Scientist: The target is nucleoside 2-deoxyribosyltransferase, with this sequence: MAQIYIASPFFSPEQVTRVTQLEEALAQNPTVTDFYSPRLHQDAQAEQFTKTWATEIFHRDMAQIAAAQVIVTVLDFEAKNLDSGTAYELGVATMRDLPIIALQEKDEAVNLMITESLHWYTKQVSDFETYDFQQLPKGDFIGEIL

The starting minibinder is: GFDLSDPEDKELYELYLELKEELLKAAKSDELKASIEDYFDQILEGDFSQADKKELIKQGYMHFLYNYIQ

Predicted complex (target, then binder):
Amino acid sequence: MAQIYIASPFFSPEQVTRVTQLEEALAQNPTVTDFYSPRLHQDAQAEQFTKTWATEIFHRDMAQIAAAQVIVTVLDFEAKNLDSGTAYELGVATMRDLPIIALQEKDEAVNLMITESLHWYTKQVSDFETYDFQQLPKGDFIGEIL
Amino acid sequence: GFDLSDPEDKELYELYLELKEELLKAAKSDELKASIEDYFDQILEGDFSQADKKELIKQGYMHFLYNYIQ
Repeated sequence: MAQIYIASPFFSPEQVTRVTQLEEALAQNPTVTDFYSPRLHQDAQAEQFTKTWATEIFHRDMAQIAAAQVIVTVLDFEAKNLDSGTAYELGVATMRDLPIIALQEKDEAVNLMITESLHWYTKQVSDFETYDFQQLPKGDFIGEIL
Repeated sequence: GFDLSDPEDKELYELYLELKEELLKAAKSDELKASIEDYFDQILEGDFSQADKKELIKQGYMHFLYNYIQ
């Protein structure tokens, strides 16, 4: 059973819908011990632009990545490139040799640095209900590479 | 949607309407107005928790105000 960090944007209604479905799928998965979803641990919006707030959020999220055994990521970000905050976290995960399990529901091309860092890939959020996070079966990215 | 029988959700709906209207009045193009409508309609038509609606309203308002209107 695995401790998961979710690397995903949540800044639009579409993004919140997608990551909520992902969280619900992981909650049903018997191979998942727990997951940390950054959107579920946010402070008040008014503090979002202070240096103190940014430092605290950065430290908190980095500590959660360091404690994670698996990174689950959402590659979708509007009709464009991967979210920059998500990309940063995937870079950290790669250097820490953490397996990255990716969801991409859309067909946007993904940068090769991201696609080559993935352990497993799916286009179906429901696959996270049954993916074996203890055994971590490997699978290749099958989308369009940028 | 909003549950208007919940006082907190009712206040949030009133804020939703106020901020959406402010952005629409400030928007200078039909294309920008359509983008604002689409974003806020997704909040209204979606099934989000009260906390998620609050965050989405604030994020949407700040996004449109500072990136496209200011």

Colleague: All structures and changes in binding here are predictions, not measurements.

Scientist: E55, in the binder's third helix, only grazes target Q42 and Q48. How would E55F change the interaction?

Colleague: It is predicted to strengthen it, so this design becomes the incumbent. F55 rests against target F10, F11 and Q48. That aromatic loop surface probably suits a ring better than a charged carboxylate.

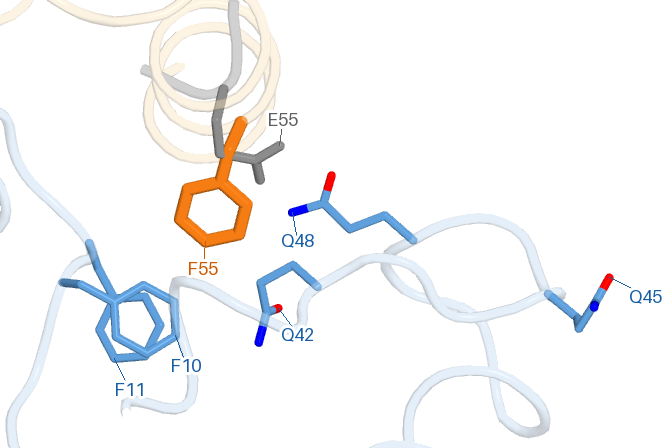
E55F near target F10, F11, Q42 and Q48, with the old side chain gray, the new one orange and target residues blue. These views use one predicted model apiece and draw its polar contacts as dashes; the description keeps to bonds found in a majority of the models.

Scientist: Binder Q42, in helix 2, touches target P13, loop residue F48 covers target P13 and V16, and K58 in helix 3 brushes target Q48 and F49. Is predicted binding weaker or stronger with Q42V/F48I/K58H?

Colleague: Much weaker in the prediction, with no reliable placement on the target. Shorter, branched side chains may leave P13 uncovered, but no single edit can be blamed.

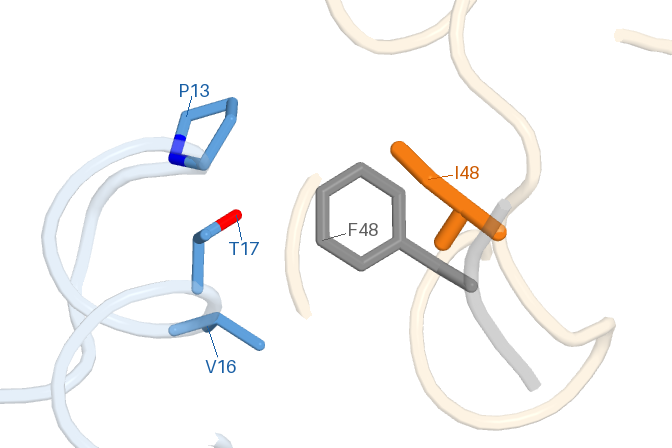
F48I beside target P13, V16 and T17.

Scientist: In binder helix 2, Y39 hydrogen-bonds to the target's F11 backbone and contacts S12 and P13, while I43 skims P13. Binder L56, in helix 3, meets target S12, P13 and V16. Is Y39M/I43L/L56F expected to let the binder engage more strongly?

Colleague: No, far less strongly, by prediction, and the binding mode becomes uncertain. Methionine cannot replace tyrosine's hydroxyl, and phenylalanine might crowd position 56, though these effects aren't separated.

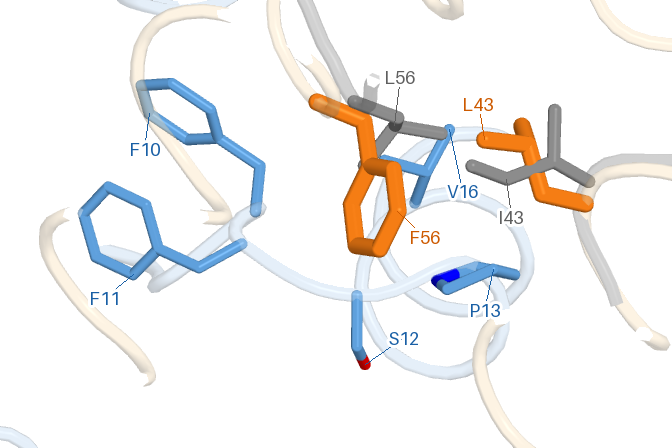
L56F and I43L near target F11, S12, P13 and V16.

Scientist: Take L56 alone, lying against target S12, P13 and V16. Is the L56A design predicted to bind weaker than the incumbent, or stronger?

Colleague: Much weaker is the expectation, and no trustworthy complex emerges. Leucine apparently supplies nonpolar bulk where the target's loop enters a helix, and a methyl group falls short.

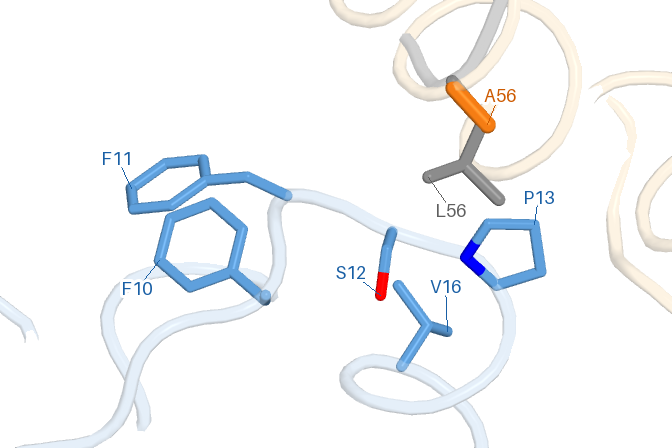
L56A laid onto the earlier design's pose, near target S12, P13 and V16.

Scientist: Binder I43 skims target P13, F48 covers P13 and V16, and Q59 in helix 3 touches target F11 and F49. Does I43M/F48S/Q59A improve modelled binding?

Colleague: No, it's a large predicted regression, without a dependable docking position. Shrinking both 48 and 59 plausibly uncovers hydrophobic target surface, but each edit's share is unknown.

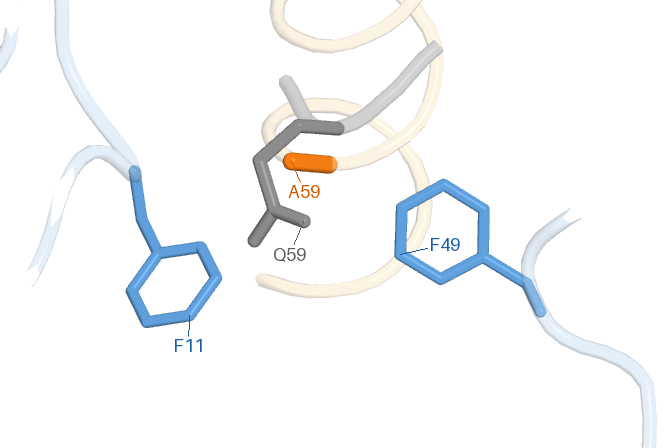
Q59A beside target F11 and F49.

Scientist: Binder F55 sits against target F10, F11 and Q48. Is computed binding impaired by F55S?

Colleague: Yes, in the model. Serine makes no lasting target contact, presumably being too short and polar for those rings. Binder D52 gains contact with target V16, without making up the loss.

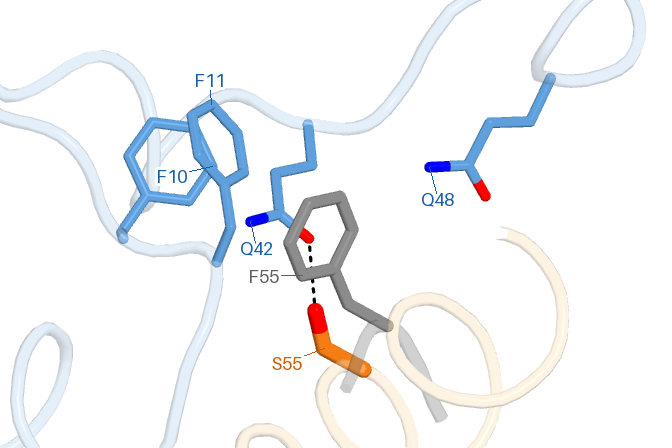
F55S near target F10, F11, Q42 and Q48.

Scientist: How would F48Y, in the binder loop over target P13 and V16, change the interaction?

Colleague: It is expected to weaken it. Tyrosine keeps those contacts and adds hydrogen bonds to target T17 and the P13 backbone, so the contacts don't explain the drop. Perhaps the hydroxyl pays too much for shedding water.

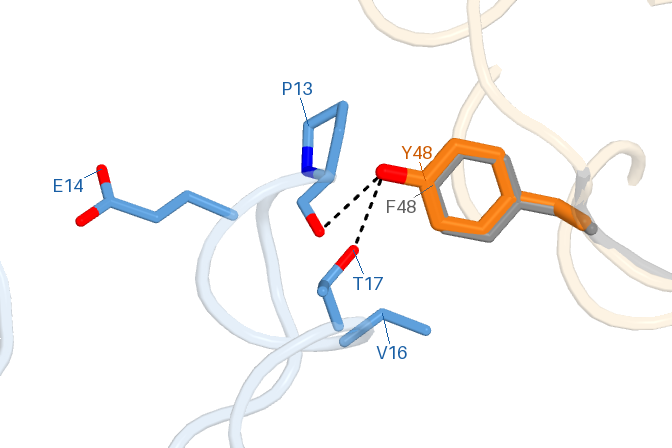
F48Y beside target P13, V16 and T17.

Scientist: Binder L44, in helix 2, has no persistent target contact. In helix 3, Q59 touches target F11 and F49, and H63 grazes target E78. Is the predicted interaction weaker or stronger with L44A/Q59Y/H63M?

Colleague: Stronger, as modelled, making this the incumbent. Y59 lies against the same phenylalanines, while A44 and M63 make no steady target contact. Binder D52 now nestles against target V16 and R39, and F55 trades target Q48 for F49. Aromatic packing at 59 is a plausible cause, but the edits arrive together.

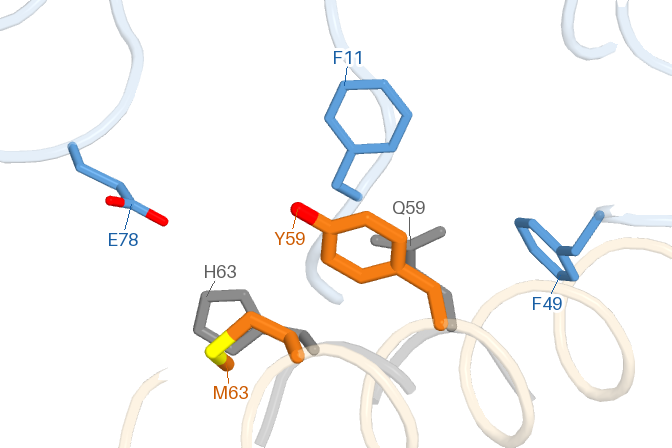
Q59Y and H63M with target F11, F49 and E78.

Scientist: Along binder helix 3, F55 contacts target F10, F11 and F49, Y59 contacts F11 and F49, and M62 contacts F49. Is F55D/Y59V/M62L expected to give stronger engagement?

Colleague: No, predicted binding is far weaker, and the binder's position is unresolved. Removing both rings and placing a charge beside phenylalanines probably spoils the patch, though no edit is isolated.

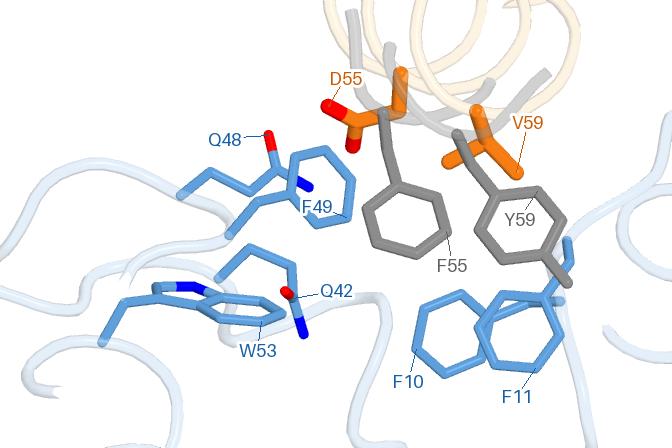
F55D and Y59V facing target F10, F11 and F49.

Scientist: Binder M62 leans on target F49. Is the M62F design predicted to bind weaker or stronger?

Colleague: Weaker, the prediction suggests. F62 fails to hold any target contact, and binder D52 loses its packing against target R39. A rigid ring may be unable to reach F49 as a flexible chain does.

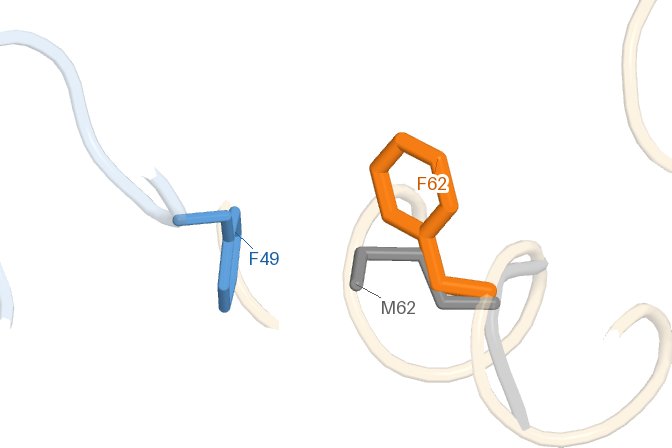
M62F near target F49.

Scientist: Binder F55 spans target F10, F11 and F49. Does F55M represent an improvement?

Colleague: No, the computed binding is far worse. Methionine keeps only F10. Binder D52, L56 and K58 also lose packing against target R39, F11 and F49, respectively. Hydrophobicity alone seems insufficient, and the ring's broad face may help seat the whole helix.

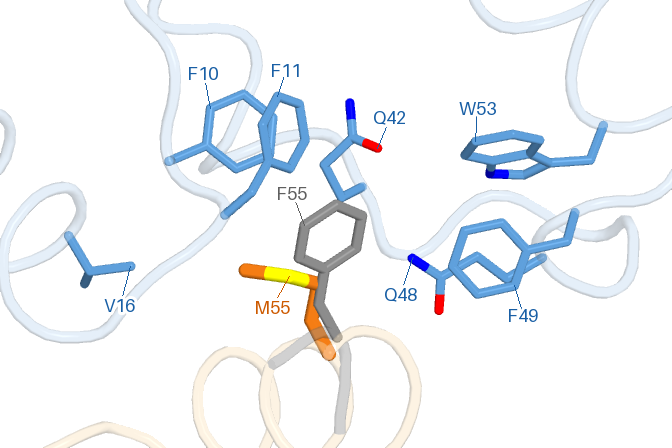
F55M among target F10, F11 and F49.

Scientist: At that same binder position among the target's phenylalanines, is modelled binding impaired by F55K?

Colleague: Yes, severely, according to the prediction. Lysine hydrogen-bonds to the target's R39 backbone but gives up the aromatic contacts, and its neighbors suffer the same losses as with methionine. A polar bond seems a poor substitute for ring packing.

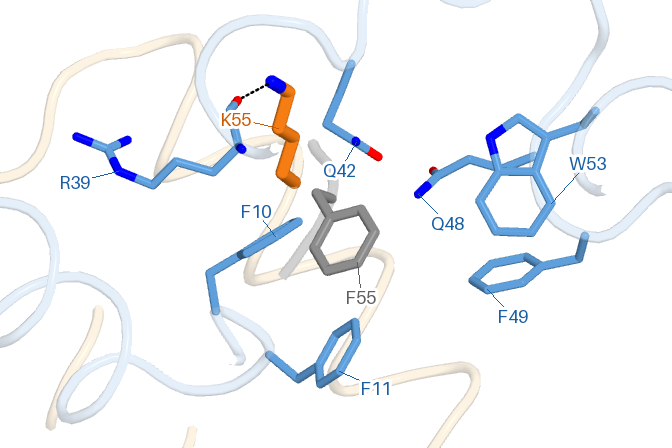
F55K near target F10, F11, R39 and F49.

Scientist: How would M62R, at the binder's methionine touching target F49, change the interaction?

Colleague: The model says it would strengthen it, and this becomes the incumbent. R62 also rests on F49, so the contacts offer no clear explanation. Arginine keeps a long, flexible reach and might add a cation–π interaction.

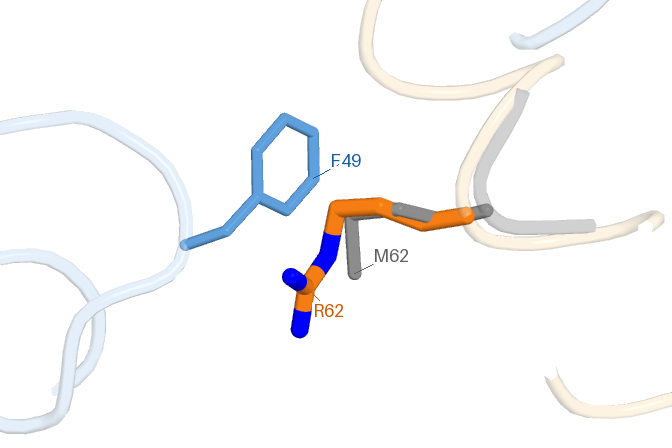
M62R beside target F49.

Scientist: Binder D52, in helix 3, touches target V16 and R39 and forms a salt bridge with R39. Is computed binding weaker or stronger with D52S?

Colleague: Much weaker, by prediction. Serine hydrogen-bonds to R39 but cannot pair with its charge. Binder F55 also loses target F49, and K58 loses its salt bridge to target E47, suggesting that D52 anchors the helix.

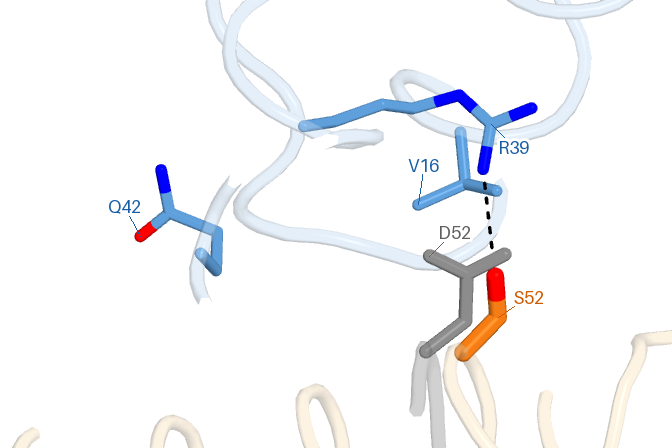
D52S with target V16, R39 and Q42.

Scientist: Binder Y39 hydrogen-bonds to the target's F11 backbone and lies against S12 and P13. Is Y39H expected to make the binder engage more strongly?

Colleague: No, about as strongly in the model, so the incumbent keeps Y39. Histidine only brushes those residues, while binder D52 gains a hydrogen bond to target Q42. That may compensate, or tyrosine's bond may matter little.

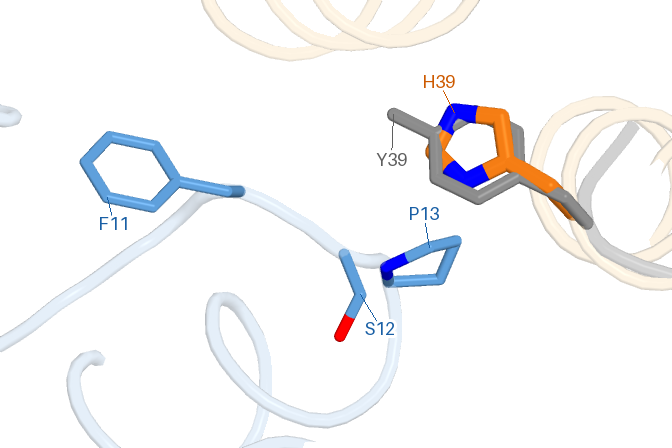
Y39H near target F11, S12 and P13.

Scientist: Binder Y39 meets target F11, S12 and P13, D52 pairs with target R39, and Y59 contacts target F11 and F49. Is the Y39H/D52L/Y59F design predicted to bind weaker or stronger?

Colleague: Far weaker, as computed, with no credible bound arrangement. Y39H alone is tolerated, and D52S points to the lost charge as the main suspect, though Y59F could contribute.

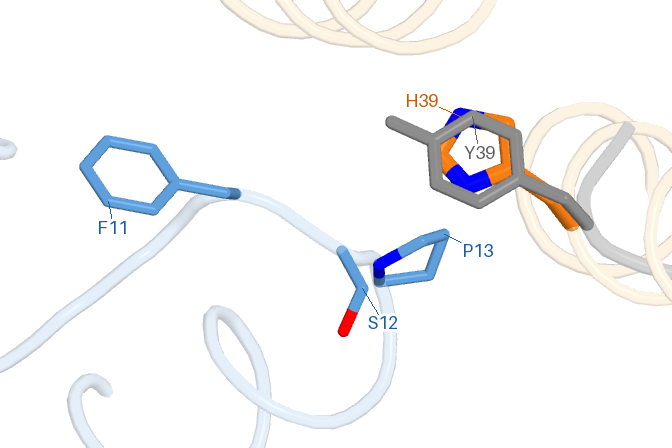
Y39H alongside target F11, S12 and P13.

Scientist: Which design is best overall?

Colleague: The one carrying L44A/E55F/Q59Y/M62R/H63M, predicted to bind far better than the start, with a confidently modelled interface: GFDLSDPEDKELYELYLELKEELLKAAKSDELKASIEDYFDQIAEGDFSQADKKFLIKYGYRMFLYNYIQ

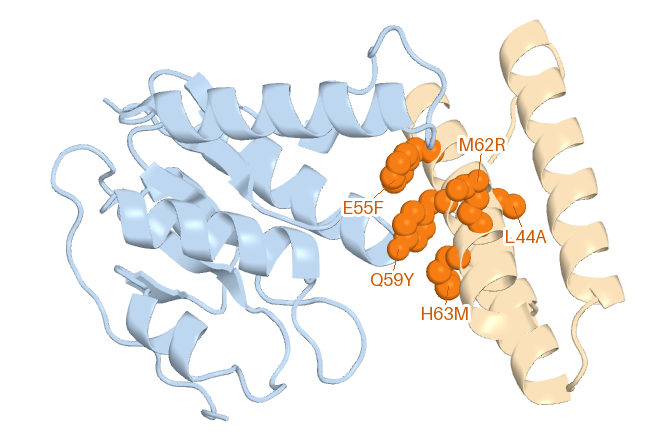
The final complex, with the target pale blue, the binder pale orange and side chains differing from the start as orange spheres.

Scientist: What does this target want from a binder?

Colleague: The predictions favor covering target F10, F11 and F49 with phenylalanine at binder 55, supported by a long, flexible arginine at 62 and probably tyrosine at 59. Target P13 and V16 suit nonpolar L56 and F48. Beside these patches, binder D52 supplies a negative charge for target R39, and K58 pairs with target E47. Binder 39 accepts tyrosine or histidine.

They disfavor shrinking 56, neutralizing 52, adding a hydroxyl at 48, putting phenylalanine at 62, or replacing the ring at 55 with a flexible, small or charged side chain.